The surface this minibinder covers on its target, a DUF4258 domain-containing protein from Pseudomonadota, runs from an arginine-bearing helix across a largely hydrophobic stretch of strands to the polar loops beside them.

Target sequence: MDLTHHAVERMQQRGIARAELDCLLRYGRPEYDHHGGRIFFVDKSSRRRLAAHFGSRLAERVGRLYAVVGHDGAVLTVGHRFHRIKRH

Starting binder sequence: SEEDEKEFEELMKMLLEAIKKTGGIMKKIAEEWAESLKREGKKYIKDTIKELRIMIKFLKERQKRQ

Predicted complex (target, then binder):
Amino acid sequence: MDLTHHAVERMQQRGIARAELDCLLRYGRPEYDHHGGRIFFVDKSSRRRLAAHFGSRLAERVGRLYAVVGHDGAVLTVGHRFHRIKRH
Amino acid sequence: SEEDEKEFEELMKMLLEAIKKTGGIMKKIAEEWAESLKREGKKYIKDTIKELRIMIKFLKERQKRQ
């Protein structure tokens, strides 16, 4: 799957490795849309499978990602889903 | 620049309005986008502007099917 120049730059700025994106696209789930682009993310079952295959560290890292894919199949951007760290 | 900062604020408003019309897991993900872009905001402002345009267009295209 091809990346736009913007997606490459944002991954670099956000510290997202290409291997992590590839993992998200292979094992993640698209939000289905018959006529639009897609957003890939990792649901709970896929996160468990990732942890079993690749370890909990990679599963956690990939589980925090999203990728936006356009109608033509190009990755438009990749970023982190924001999670606040609870204290206690 | 001052022009980029104005454009950023305008596009952020537009993104938040588009998110209001979005439901389900997509809405949650889009809310996380907006917050992340606010935090990154002006450090990479031209890239953030490009991404805001991408996200707004993406959400509006999905809304046309509803």
């Amino acid at each position: 799957m091809d990346l736009t120049h913007h997606a490459v730059e944002r991954m670099q700025q956000r510290g997202i490795a290409r291997a992590e994106l590839d993992c998200l696209l292979r094992y993640g789930r698209p939000e289905y849309d018959h006529h639009g682009g897609r957003i890939f993310f990792v649901d709970k079952s896929s996160r468990r499978r990732l942890a079993a295959h690749f370890g909990s560290r990679l599963a956690e890292r990939v589980g925090r990602l999203y990728a936006v894919v356009g109608h033509d199949g190009a990755v438009l951007t990749v970023g982190h889903r924001f999670h606040r760290i609870k204290r206690h | 620049s001052e022009e980029d900062e104005k454009e950023f604020e305008e596009l952020m408003k537009m993104l938040l309005e588009a998110i209001k019309k979005t439901g389900g897991i997509m809405k949650k993900i889009a809310e996380e986008w907006a917050e992340s872009l606010k935090r990154e905001g002006k450090k990479y402002i031209k890239d953030t502007i490009k991404e805001l345009r991408i996200m707004i267009k993406f959400l509006k295209e999905r809304q046309k099917r509803q």

Structures and outcomes alike are computed, with each effect judged from a predicted interface and nothing measured in a lab. Every variant is one mutation of the working design, meaning the best binder so far.

Q: Binder E51, in helix 3, forms salt bridges with target R10 and R14 and hydrogen bonds with H6 and T77. Does E to D at position 51 reduce the predicted hold on the target?

A: No, the predicted hold becomes much firmer, and this variant becomes the working design. Aspartate keeps the same polar partners, while binder I54 gains contact with target V68 and T77 and helix 2 loses contact with target F82. The shorter acid may let helix 3 sit closer without giving up its charge pairing.

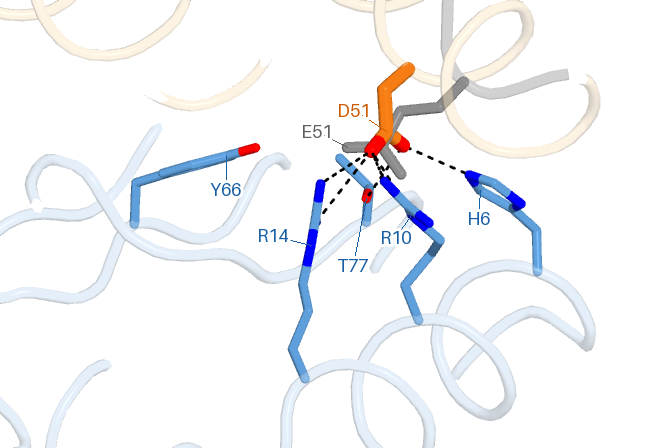
E to D at position 51, with the old side chain gray, the new one orange, and target H6, R10, R14, Y66 and T77 blue. The close-ups each come from a single predicted structure, whose polar contacts are dashed; only those that persist from model to model count as bonds in the text.

Q: Binder E40, in helix 2, also forms salt bridges with target R10 and R14. How does E to V at position 40 change affinity?

A: It is predicted to lower it, so E40 stays. Valine only grazes target H83, and the likely cost is the loss of a negative charge facing the arginines.

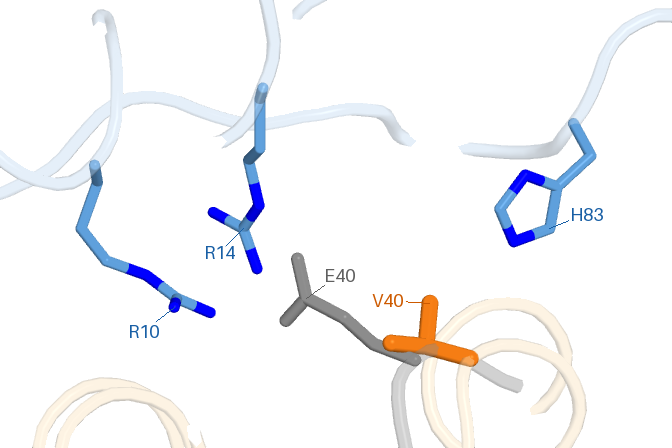
E to V at position 40, with target R10, R14 and H83.

Q: Binder K50, in helix 3, rests against target H6. If I introduce K to N at position 50, does binding go down?

A: No, predicted binding holds steady, and K50 is retained. Asparagine rests against the same histidine, suggesting that this contact needs neither lysine's length nor its charge.

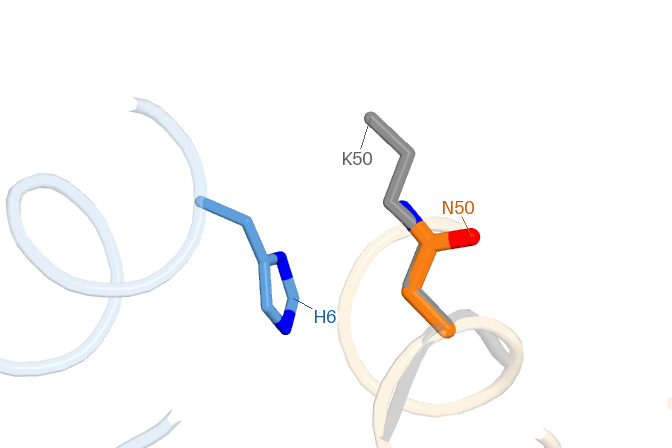
K to N at position 50, with target H6.

Q: Binder R62, in helix 3, forms a salt bridge with target E31, hydrogen bonds to the Y32 backbone and lies against D33. Is R to D at position 62 tolerated without loss of affinity?

A: No, predicted affinity falls sharply, and the mutation is dropped. Aspartate still touches target D33 and hydrogen bonds to H34, but its charge is probably repelled by the acidic E31 and D33.

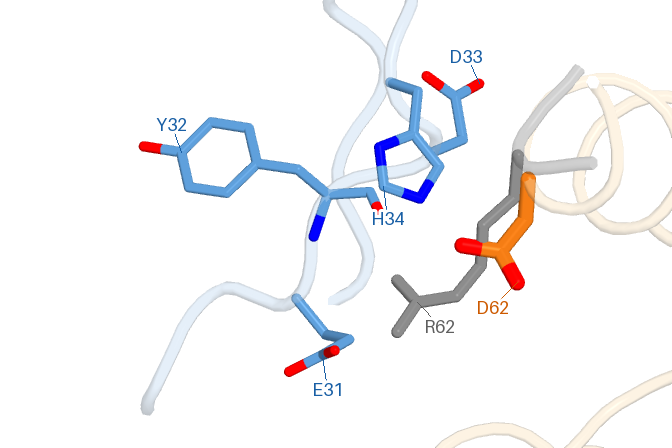
R to D at position 62, with target E31, Y32, D33 and H34.

Q: Binder T48, in helix 3, only brushes target R10. What does T to Q at position 48 do to binding?

A: It leaves modelled binding about the same, so T48 stays. Glutamine also just skims the arginine, and its extra reach seems to offer little.

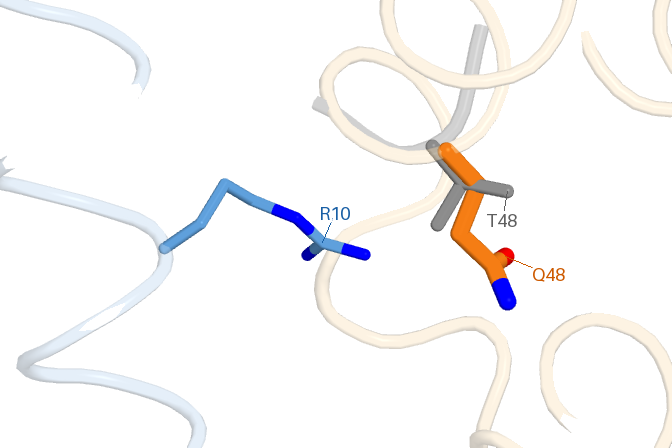
T to Q at position 48, with target R10.

Q: Binder R65, in the terminal loop, has a glancing contact with target H34. Could R to K at position 65 boost binding?

A: No, binding is expected to stay level, and R65 remains. Lysine finds no lasting partner, but there is apparently little to lose here.

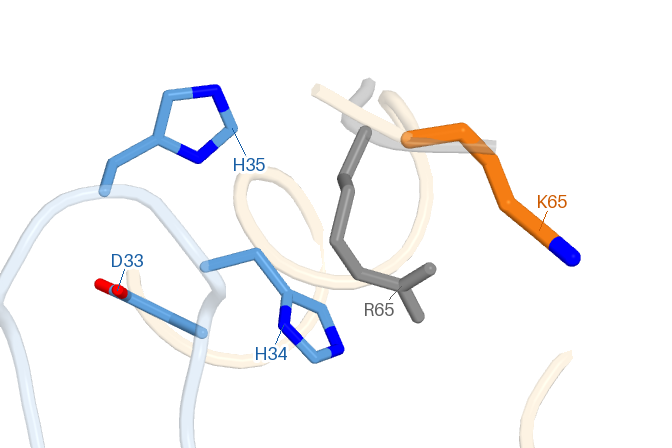
R to K at position 65, with target D33, H34 and H35.

Q: Binder E40 pairs with target R10 and R14. Does E to D at position 40 loosen the binder's hold?

A: No, the computed hold is essentially unaffected, and the working design keeps E40. Aspartate loses the salt bridges and scarcely reaches target H83. Unlike valine, it remains negative, so longer-range attraction to the arginines may be enough.

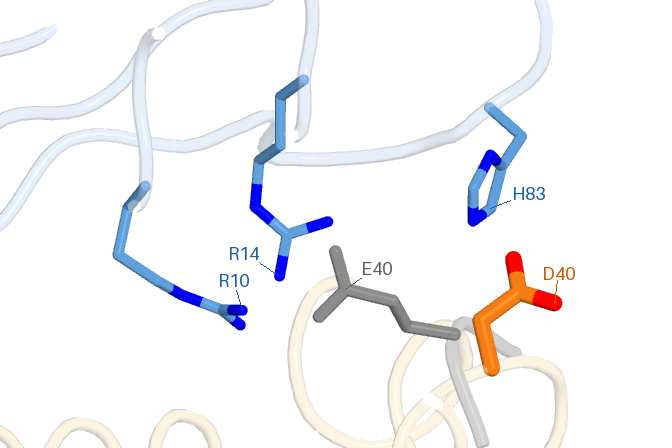
E to D at position 40, with target R10, R14 and H83.

Q: Binder E32, in helix 2, lies along target R81 and forms a salt bridge with it. How does E to Q at position 32 change affinity?

A: Predicted affinity hardly moves, and E32 stays. Glutamine lies along the same arginine and hydrogen bonds to it, so the charge pair appears dispensable.

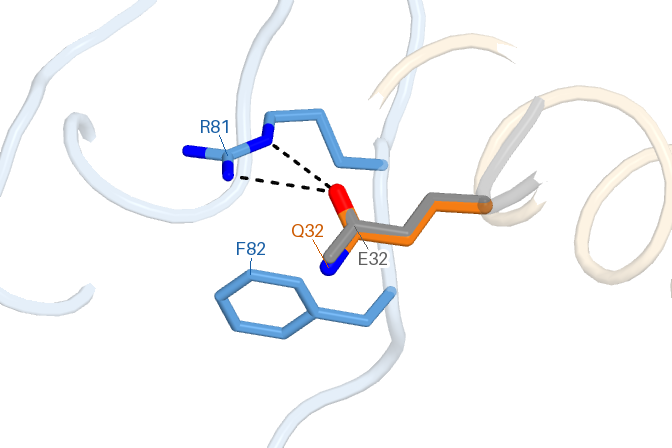
E to Q at position 32, with target R81 and F82.

Q: Binder E40 offers its carboxylate to target R10 and R14. If I introduce E to Q at position 40, does binding go down?

A: Yes, predicted binding drops, and the variant is set aside. Glutamine hydrogen bonds to the same arginines but is neutral. Since valine also loses ground and aspartate does not, charge seems to matter more here than direct contact.

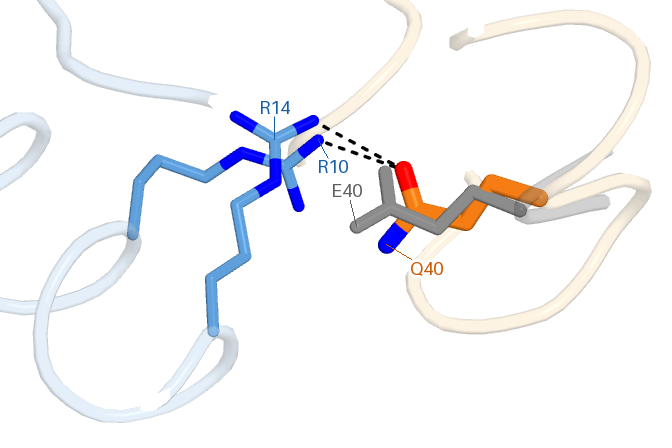
E to Q at position 40, with target R10 and R14.

Q: Binder W33, in helix 2, sits against I39 and Y66 on the target's strands. Is W to I at position 33 tolerated without loss of affinity?

A: Yes, and predicted affinity even improves, so I33 joins D51 in the working design. Isoleucine keeps the contact with target Y66, while binder M55 shifts from target Y66 to I39. A smaller hydrophobic side chain may let its neighbours settle more comfortably on the strands.

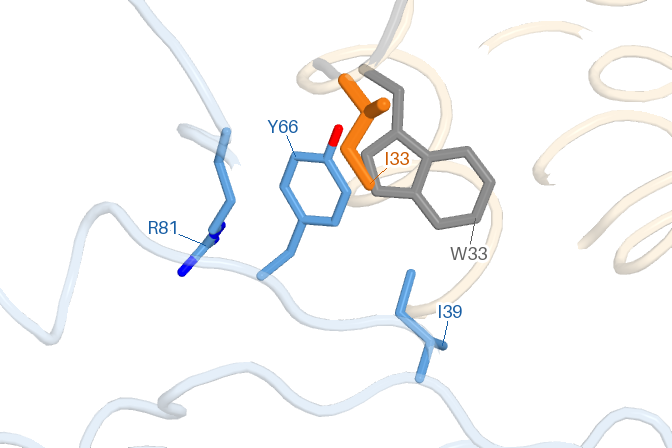
W to I at position 33, with target I39, Y66 and R81.

Q: Binder Y44, in the loop between helices 2 and 3, leans on target Q13. What does Y to F at position 44 do to binding?

A: It leaves predicted binding much as it is, and Y44 stays. Phenylalanine leans on the same glutamine, suggesting that the hydroxyl adds little.

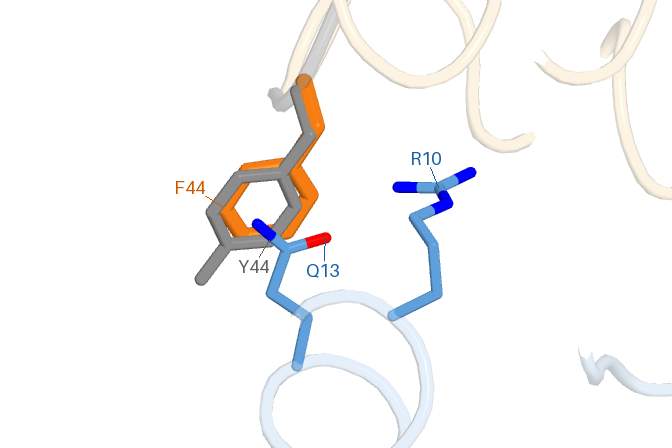
Y to F at position 44, with target R10 and Q13.

Q: Binder R62 still engages target E31, D33 and the Y32 backbone. Could R to F at position 62 boost binding?

A: No, computed binding stays level, and the mutation is not kept. The ring rests on target D33 without arginine's polar bonds, while binder helix 2 gains contact with target F82. The salt bridge thus looks replaceable, which points to negative charge as aspartate's problem here.

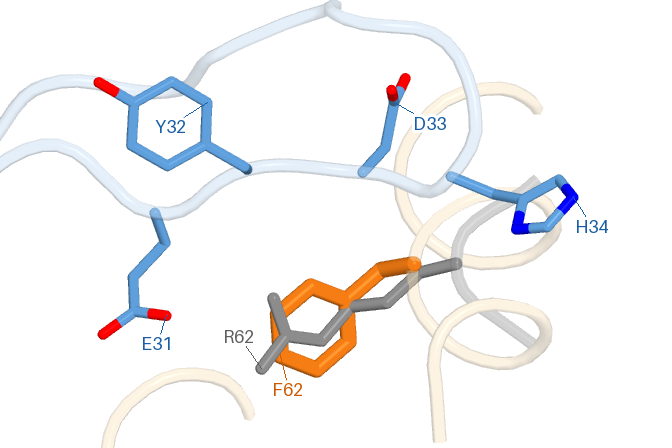
R to F at position 62, with target E31, Y32, D33 and H34.

Q: With binder R62 contacting target E31, Y32 and D33, does R to Y at position 62 reduce the hold on the target?

A: No, the modelled hold is about the same, and R62 remains. Tyrosine hydrogen bonds to target E31 and lies against Y32 and D33. This acidic patch seems to accept a large neutral side chain as readily as a positive one.

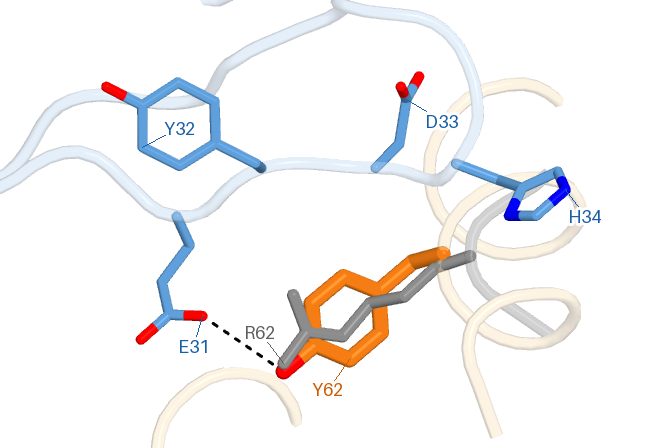
R to Y at position 62, with target E31, Y32, D33 and H34.

Q: Binder E32 has a salt bridge to target R81. How does E to R at position 32 change affinity?

A: Affinity is predicted to be roughly unchanged, so E32 stays. Arginine lies against target R81 and F82 despite the charge reversal. As with glutamine, the result suggests that charge matters little at this position.

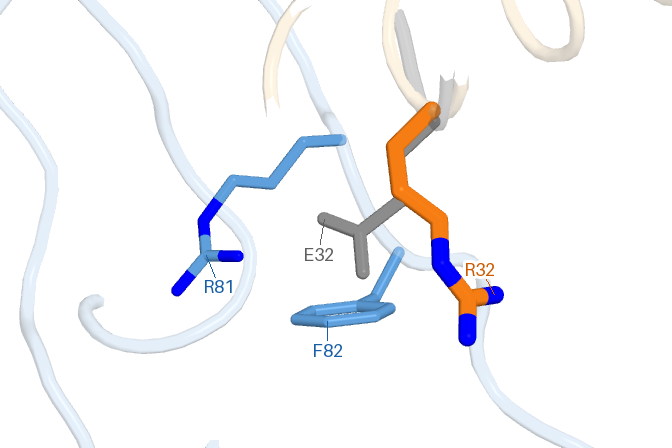
E to R at position 32, with target R81 and F82.

Q: In the working design that carries I33, binder T48 hydrogen bonds to target R10. Is T to Q at position 48 tolerated in this setting?

A: Yes, with predicted affinity about the same, though it is not adopted. Glutamine also hydrogen bonds to that arginine, so either polar side chain appears to serve.

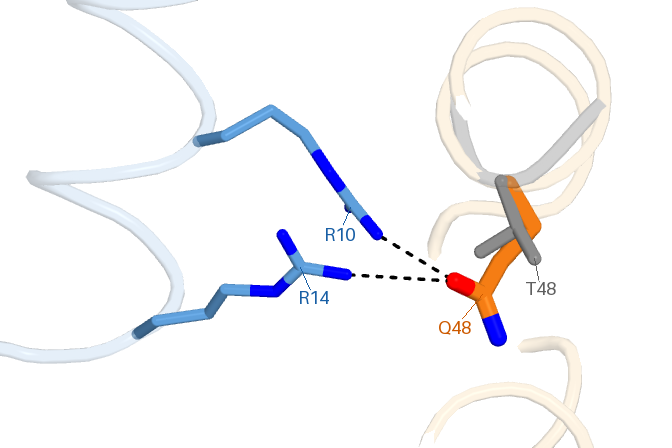
T to Q at position 48, with target R10 and R14.

Q: Binder R65 now rests against target H34 and hydrogen bonds to it. What does R to M at position 65 do to binding?

A: It leaves computed binding essentially unchanged, and R65 stays. Methionine, like lysine, makes no stable contact, suggesting that this end of the binder contributes little.

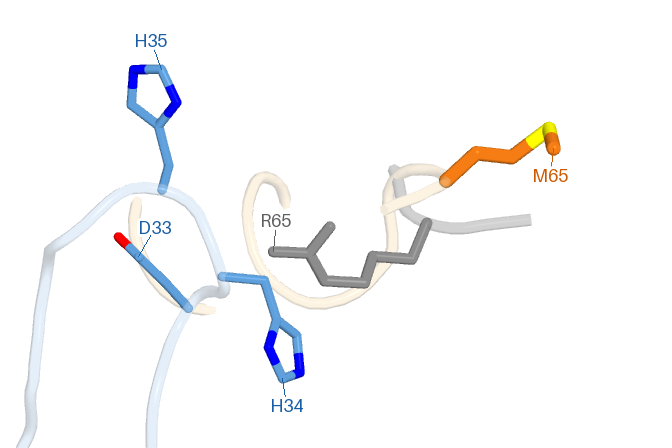
R to M at position 65, with target D33, H34 and H35.

Q: Binder F58, in helix 3, nestles among target Y32, D33, R38 and I39. Could F to I at position 58 boost binding?

A: No, it is predicted to reduce binding, so F58 is retained. Isoleucine touches target G37 and V68 instead, and binder E61 and R62 stop resting against target D33. The broad, flat ring probably fills this site in a way that a smaller branched side chain cannot.

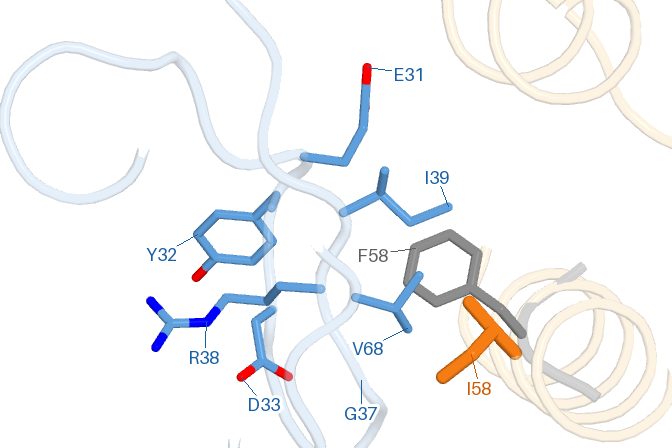
F to I at position 58, with target residues including Y32, D33, G37, R38, I39 and V68.

Q: Binder D47, in helix 3, touches target H6 and R10, hydrogen bonds to Q13 and sits near the like-charged E9. If I introduce D to Q at position 47, does binding go down?

A: No, predicted binding holds steady, and D47 stays. Glutamine hydrogen bonds to target E9 and lies against E9 and R10. Relief of the repulsion may offset the lost contacts with target H6 and Q13.

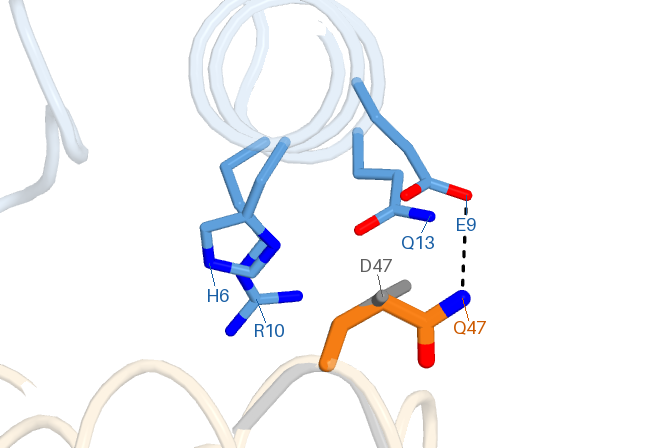
D to Q at position 47, with target H6, E9, R10 and Q13.

The best design overall carries E to D at position 51 and W to I at position 33. Its modelled interface is confident, and it is predicted to bind far better than the start.

Final binder sequence: SEEDEKEFEELMKMLLEAIKKTGGIMKKIAEEIAESLKREGKKYIKDTIKDLRIMIKFLKERQKRQ

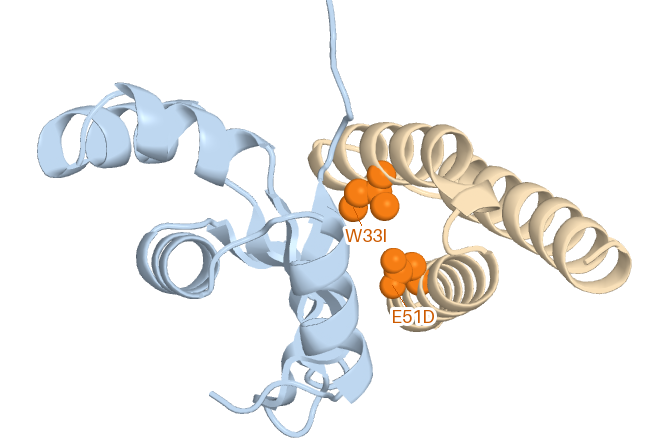
The whole final complex, with the target pale blue, the binder pale orange and the side chains that differ from the start as orange spheres.

Against this target, the predictions favor negative charge facing R10 and R14 on its helix. Binder position 51 does much better with aspartate than with glutamate, while position 40 accepts either acid. Over the target's strands, they favor hydrophobic side chains sized to each site: a compact isoleucine at binder position 33 against target Y66, and a phenylalanine ring at position 58 against target Y32, R38 and I39. Binder position 62, beside target E31 and D33, suits arginine or a neutral aromatic residue.

Binder positions 32, 44, 47, 48, 50 and 65 tolerate the mutations tried, even where a salt bridge or hydrogen bond disappears. What the predictions advise against is removing the negative charge at position 40, trading the ring at position 58 for a smaller branched side chain and, above all, placing aspartate at position 62 next to the target's own acids.